Substitutions in a nanobody designed against a peptidylprolyl isomerase

The target is a peptidylprolyl isomerase: IGFEEDTIAKNRTGTQPTATSNVTVAYKGYFTNGTTFDQSDSAGISFGLNQVIKGWTEGIPHFKTGGSGILLVPSHLGYGNNAMGPIPGGSALIFDVKLISVN

The starting nanobody, numbered sequentially rather than by an antibody scheme: QVQLQESGGGLVQSGGSLRLSCAASRNDIGFLAAGWYRQAPGNQRELVASIAGLHGTYYVDSVKGRFTISRDIAENTVYLQMNSLNPEDTAVYYCKGLFNEDDELINYWGKGTQVTVSS

The two are predicted to dock like this:
């Protein structure tokens, strides 16, 4: 998994989630060609990190509340060889994410 | 080792609505993706709608604008809202879910729920 984090100064006291935390995340998911396949609004969506693709389960805990960055998710940490909705099998995925809260 | 339980099927008049639910037997792992399929007698099982992640939806042309797939993350449940039903929608509807179980991506099928649309 690849990620990039750039908001350390904003989160001196921020809470860091674990792999089973419930979090609120704003995100945009797109393919390597830039085509978007999924996106939240700026308020984000709440979910358990045990209920998402492995790339998010492993990647989101690298952020603290208020942090943002990019997750680069190879297909085996995403949906694998399964074609799912707009996502072809074997797709590498890119997510712009902002961790709004750890709930 | 996930079991999927469909519900919400039944008999409805043409033009009516039904909402199908597909609940996973566990809450410690969630749907990574899901699909609704249907099979009318004498036909092959066909995809109706699918969802990947939170909002990545796909619909076959025959149901676009009438059916909506969605999920409730907290209840680990996937839904199919079916509006403007017609007799051609009559079929057994199956839920298929993709899960990450012990670092392995596994698909599970539900047992199906009957939808019957009368003219």
């Amino acid at each position: 998994i690849g990620f990039e984090e750039d908001t350390i100064a904003k989160n001196r006291t921020g809470t860091q989630p674990t792999a089973t935390s419930n979090v609120t995340v704003a995100y945009k998911g797109y393919f390597t060609n830039g085509t978007t396949f999924d996106q939240s609004d700026s308020a984000g969506i709440s979910f358990g990190l045990n209920q998402v693709i492995k790339g998010w389960t492993e990647g989101i805990p690298h952020f603290k509340t208020g942090g943002s960055g990019i997750l680069l998710v190879p297909s085996h940490l995403g949906y694998g060889n399964n074609a799912m909705g707009p996502i072809p099998g074997g797709s590498a995925l890119i997510f712009d994410v902002k961790l709004i809260s750890v709930n | 080792q996930v079991q999927l339980q469909e519900s919400g099927g039944g008999l409805v008049q043409s033009g009516g609505s039904l909402r199908l639910s597909c609940a996973a037997s566990r809450n410690d792992i969630g749907f990574l993706a899901a699909g609704w399929y249907r099979q009318a007698p004498g036909n092959q099982r066909e995809l109706v709608a699918s969802i990947a992640g939170l909002h990545g939806t796909y619909y076959v042309d025959s149901v676009k604008g009438r059916f909506t797939i969605s999920r409730d993350i907290a209840e680990n449940t996937v839904y199919l809202q079916m509006n403007s039903l017609n007799p051609e929608d009559t079929a057994v509807y199956y839920c298929k879910g993709l899960f990450n179980e012990d670092d392995e991506l596994i698909n599970y099928w539900g047992k199906g729920t009957q939808v019957t649309v009368s003219s």

Every structure and binding effect described here is computed, not measured.

Is Gly56→Met + Tyr58→Arg tolerated without loss of affinity, given that the binder's Gly56 only grazes the target and its Tyr58 rests on target Gly85? Yes, predicted affinity is about unchanged, and the starting design remains the parent, the best design so far. Met56 packs against target Phe37, Asp38, Tyr79, Pro86 and Ile87, but Arg58 hardly reaches Gly85 and other contacts with Tyr79 are lost, so gains and losses may cancel.

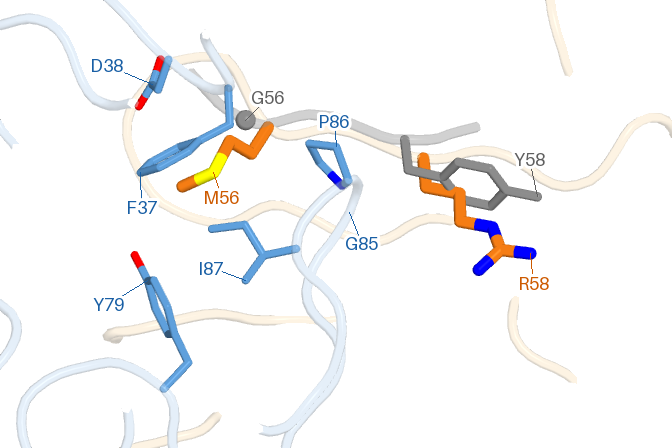
Gly56→Met + Tyr58→Arg, with old side chains in gray, new ones in orange, and target residues including Phe37, Tyr79 and Gly85 in blue. In every panel, a dashed line is a polar contact in that particular model; the discussion ignores those that don't recur across predictions.

The binder's Leu105 lies against target Tyr79, so is Gly56→Met + Leu105→Tyr a help, a hindrance, or neither? A predicted hindrance. The mutant cannot be placed reliably on the target. Since Met56 is tolerated in the previous pair, suspicion falls on the bulkier Tyr105.

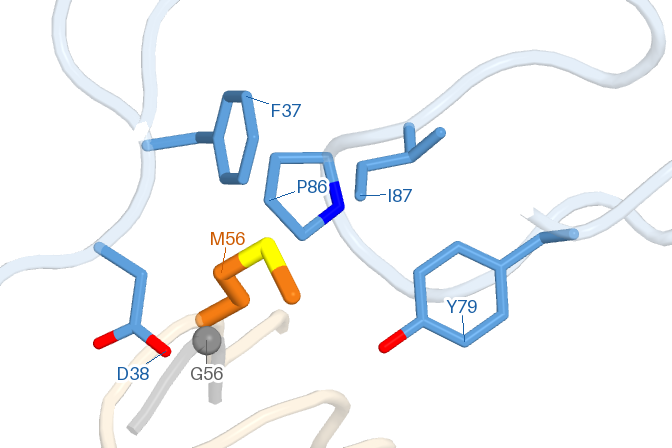
Gly56→Met beside target Phe37, Asp38, Tyr79, Pro86 and Ile87.

In which direction does Asn27→Asp, at a CDR1 position that just brushes target Asn50 and Gln51, push binding? Nowhere; predicted binding stays put. The aspartate is equally peripheral, probably leaving its charge in solvent.

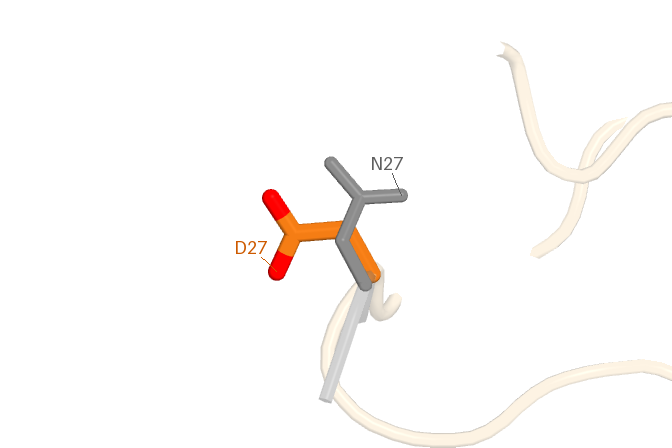
Asn27→Asp, with no target residue near enough to show.

In CDR2, Leu54 packs on target Ile45 and forms a backbone hydrogen bond to Asp38. Does Leu54→Asp + Gly56→His compromise binding relative to the parent? Yes, severely in the prediction, and no dependable binding pose emerges. Burying a charge against isoleucine is a plausible cost, though His56 may share the blame.

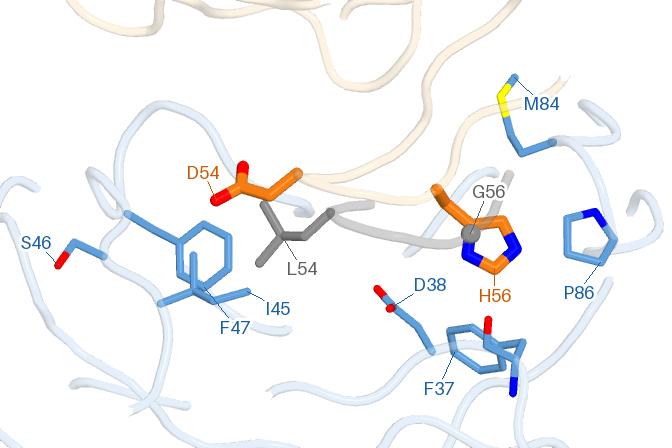
Leu54→Asp + Gly56→His among target residues including Phe37, Asp38, Ile45 and Phe47.

Would Leu98→Thr, shortening a CDR3 residue that touches target Tyr79, Asn82 and Met84, be a step backward? No, the prediction is more like standing still. Thr98 keeps only Met84, and the binder's Asn107 loses its hydrogen bond to Asn82, suggesting that the lost contacts contribute little.

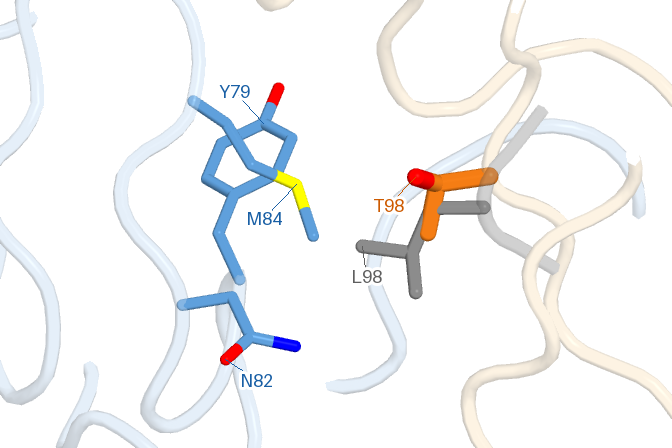
Leu98→Thr with target Tyr79, Asn82 and Met84.

The binder's Ala33 sits against target Tyr79 and Met84. Is Ala33→Ser tolerated? Yes, with computed affinity essentially unchanged. Serine touches the same pair, and its similar size probably explains the easy exchange.

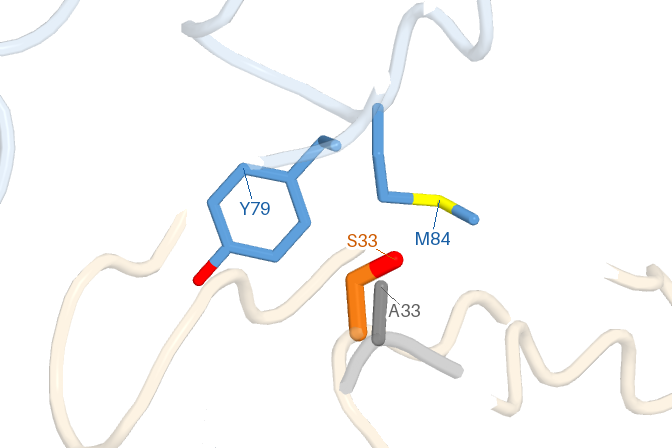
Ala33→Ser with target Tyr79 and Met84.

What is the verdict on Ser50→Arg, which replaces a hydroxyl hydrogen-bonded to the backbone of target Gly85? A major hindrance to predicted binding, with no convincing placement on the target. There is probably no room for a long, charged side chain.

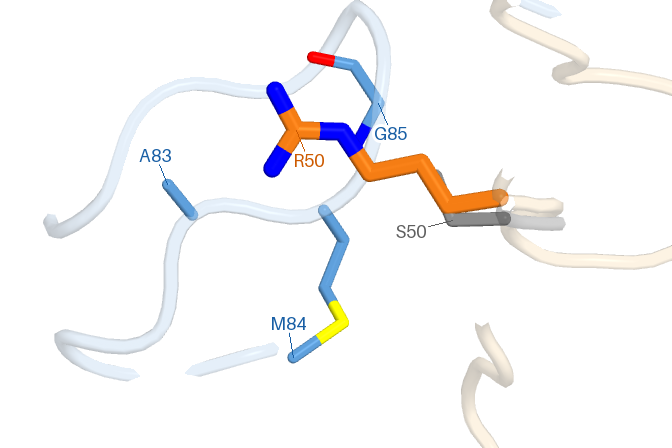
Ser50→Arg beside target Ala83, Met84 and Gly85.

The binder's Leu32 nestles among target Val52, Ile53 and Tyr79, while its His55 bonds through the backbone to target Asp38. Which way does Leu32→Tyr + His55→Val push binding? Downward, in the prediction, and the pose becomes uncertain. Tyrosine may overfill the leucine's hydrophobic niche, but neither substitution is tested alone.

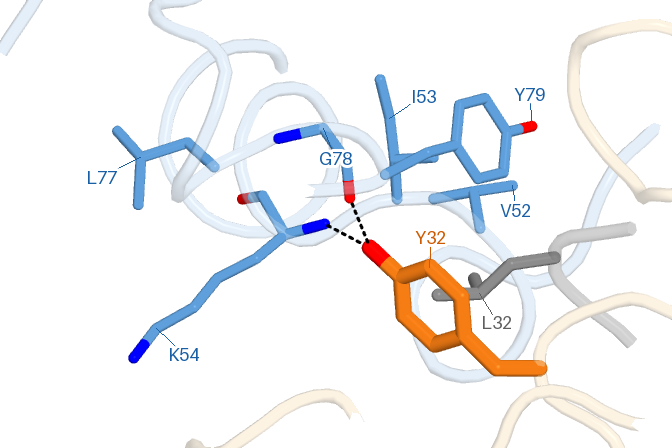
Leu32→Tyr among target residues including Val52, Ile53 and Tyr79.

Does His55→Tyr, at that backbone link to target Asp38, compromise binding? No, it is a predicted improvement, and this mutant becomes the parent. Tyr55 makes the same hydrogen bond, so the contacts do not explain the gain.

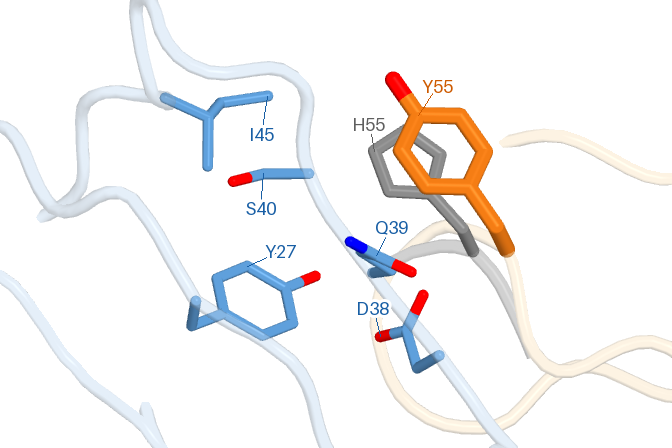
His55→Tyr with target Tyr27, Asp38, Gln39, Ser40 and Ile45.

The parent's Leu54 now touches target Tyr27 and Ile45. Would Leu54→Phe be a step backward? No, a large step forward in predicted binding, and it is kept. Phe54 retains those contacts and the backbone bond to Asp38 while reaching target Phe47, and the binder's Tyr55 settles against target Ser40 and Ile45. The larger ring seems to fill this aromatic, hydrophobic patch more completely.

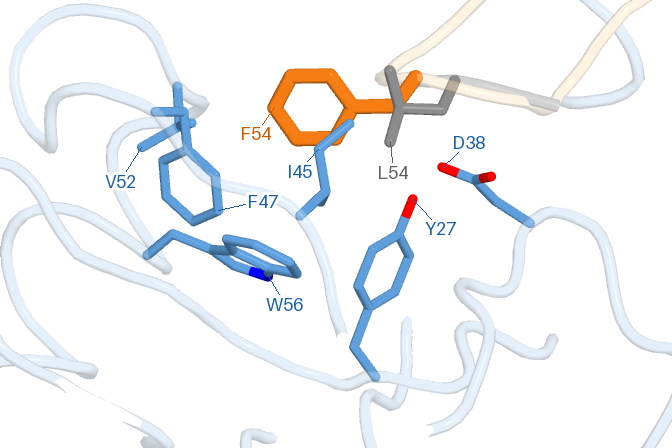
Leu54→Phe among target residues including Tyr27, Ile45 and Phe47.

The binder's Gly30 scarcely meets target Gln51, and its Asp103 forms a salt bridge with target Lys54. Is Gly30→Tyr + Asp103→Tyr tolerated without loss of affinity? Yes, predicted affinity even improves, and both substitutions enter the parent. Tyr30 packs on Gln51, while Tyr103 lies against target Lys54, Glu58 and Leu77 and hydrogen-bonds to Glu58. The added packing may outweigh the loss of the salt bridge and of hydrogen bonds from the binder's Asp28 and Ser50.

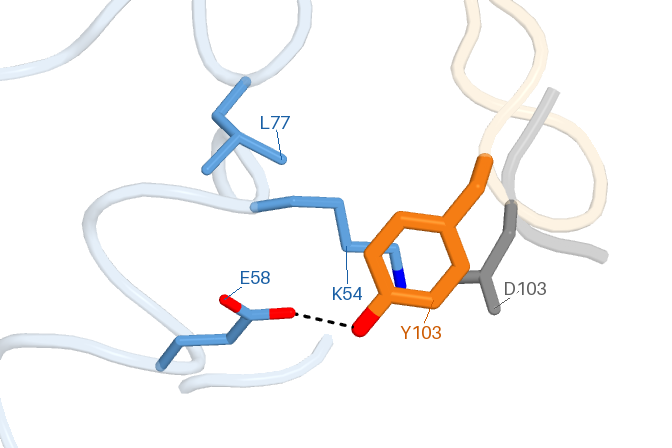
Asp103→Tyr with target Lys54, Glu58 and Leu77.

Is the reversion Tyr30→Gly, which takes the ring off target Gln51, a help, a hindrance, or neither? A hindrance to computed binding, so Tyr30 stays. Glycine hardly contacts Gln51, and although the binder's Asp28 regains its backbone bond to target Asn50, that apparently does not make up for the ring.

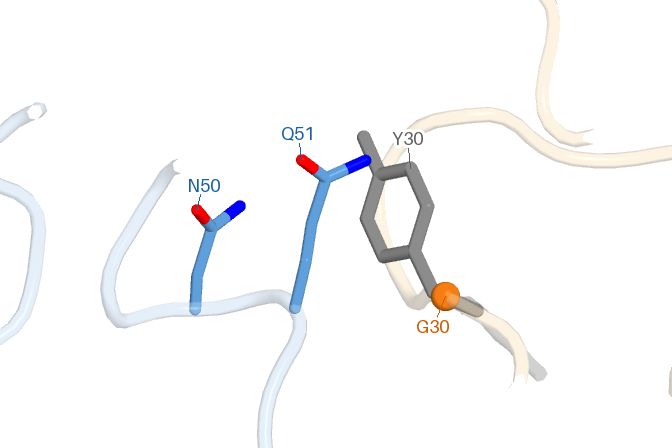
Tyr30→Gly beside target Asn50 and Gln51.

In which direction does Tyr30→Gly + Ala33→Leu push binding, pairing that reversion with a change to the alanine on target Tyr79 and Met84? Upward, by prediction, making this mutant the parent. Leu33 touches the same two residues. Because the reversion alone is unfavorable, the credit points to leucine, which probably fills space that alanine and serine leave empty.

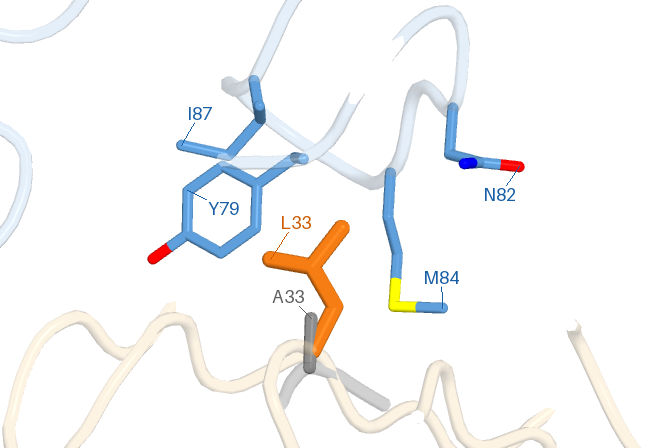
Ala33→Leu with target Tyr79, Asn82, Met84 and Ile87.

The binder's Asn100 only skims target Lys54. Does Asn100→Tyr compromise binding? No, it roughly matches the parent in the prediction and is not adopted. Tyr100 packs on Lys54 while the binder's Tyr103 loses that contact, so one ring may simply displace the other.

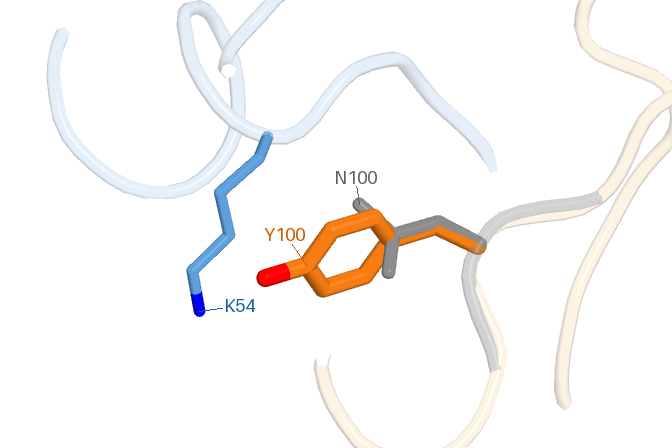
Asn100→Tyr beside target Lys54.

The parent's Phe54 contacts target Tyr27, Ile45, Phe47 and Val52. Would Phe54→Leu be a step backward? Yes, predicted binding worsens sharply. Leucine keeps only Ile45 and loses the backbone bond to target Asp38, reinforcing the inference that this patch needs the larger ring.

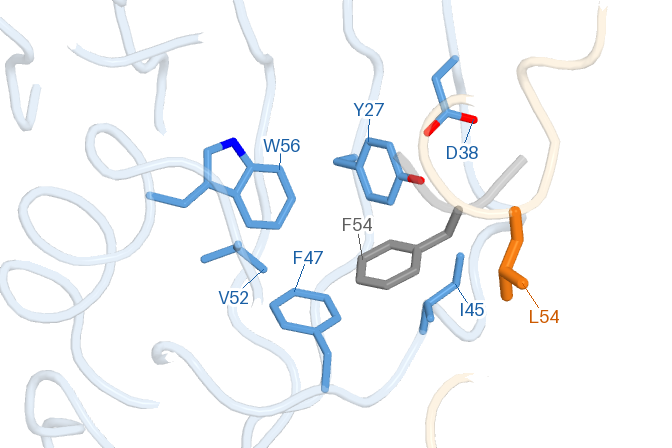
Phe54→Leu among target residues including Tyr27, Ile45, Phe47 and Val52.

Is Tyr55→Phe tolerated, where the binder's tyrosine lies along target Gln39, Ser40 and Ile45 and its backbone bonds to Asp38? Yes, with modelled affinity about the same, and the parent stands. All those contacts persist, so the hydroxyl appears dispensable.

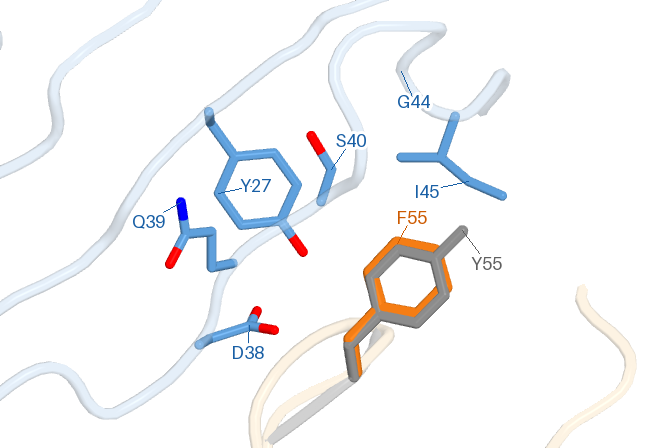
Tyr55→Phe near target residues including Asp38, Gln39, Ser40 and Ile45.

Does Tyr55→Glu, trading that same ring for a charged side chain, help or hinder? Neither, really, in the prediction, so tyrosine is retained. Glu55 loses target Ser40 but keeps Gln39, Ile45 and the backbone bond to Asp38. A ring seems unnecessary here, at least with Phe54 next door in the binder.

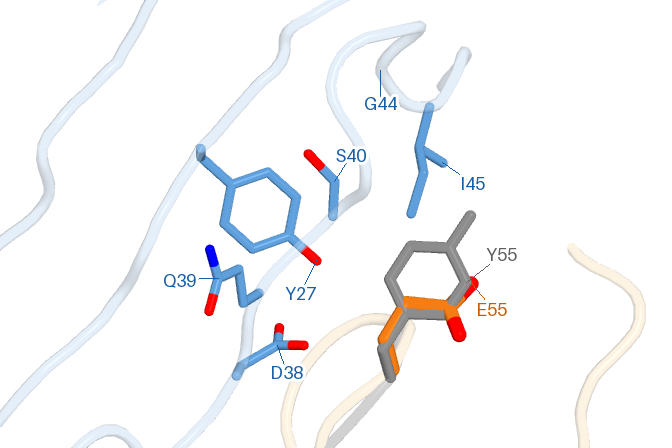
Tyr55→Glu near target residues including Asp38, Gln39, Ser40 and Ile45.

The parent's Gly56 now makes a backbone hydrogen bond to target Asp38, and its Tyr103 rests on target Lys54. Which way does Gly56→Val + Tyr103→Asp push binding? Steeply downward, as computed. Asp103 restores the salt bridge and Val56 packs on target Phe37, Asp38 and Pro86, but binder residues 54 to 56 all lose their backbone bonds to Asp38. Branched valine may distort the loop, although its effect cannot be separated from the loss of Tyr103.

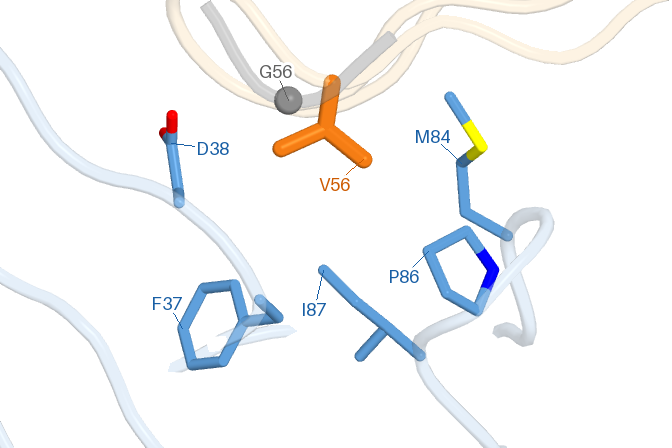
Gly56→Val with target Phe37, Asp38, Met84, Pro86 and Ile87.

The best design carries Ala33→Leu + Leu54→Phe + His55→Tyr + Asp103→Tyr. Its interface is modelled with confidence, and it is predicted to bind far better than the starting nanobody.

Its sequence is: QVQLQESGGGLVQSGGSLRLSCAASRNDIGFLLAGWYRQAPGNQRELVASIAGFYGTYYVDSVKGRFTISRDIAENTVYLQMNSLNPEDTAVYYCKGLFNEDYELINYWGKGTQVTVSS

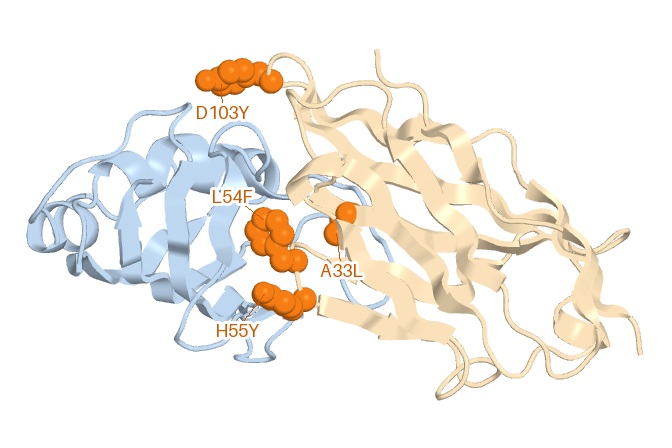
The final complex, with the target in pale blue, the binder in pale orange and the side chains that differ from the start as orange spheres.

What does this target want from a binder? Most clearly, the predictions favor phenylalanine at binder position 54, against target Tyr27, Ile45, Phe47 and Val52, in a CDR2 loop whose backbone can hydrogen-bond to target Asp38. They also favor aliphatic packing around target Tyr79 and Met84, with leucine introduced at binder position 33 and retained at 32 and 105. At binder position 55, tyrosine is preferred to histidine, though phenylalanine and glutamate serve about as well in the final design. The binder's Tyr30 helps where tested but is absent from the best design, while Tyr103 is supported only by paired substitutions. Binder positions 27, 98 and 100 are indifferent to the changes tried.

The predictions disfavor arginine at binder position 50 and a return to leucine at 54. With less certainty, since each comes with a second substitution, they also argue against aspartate at 54, tyrosine at 32 or 105, and valine or histidine at 56, where glycine is the safest choice even though methionine is tolerated in one pairing.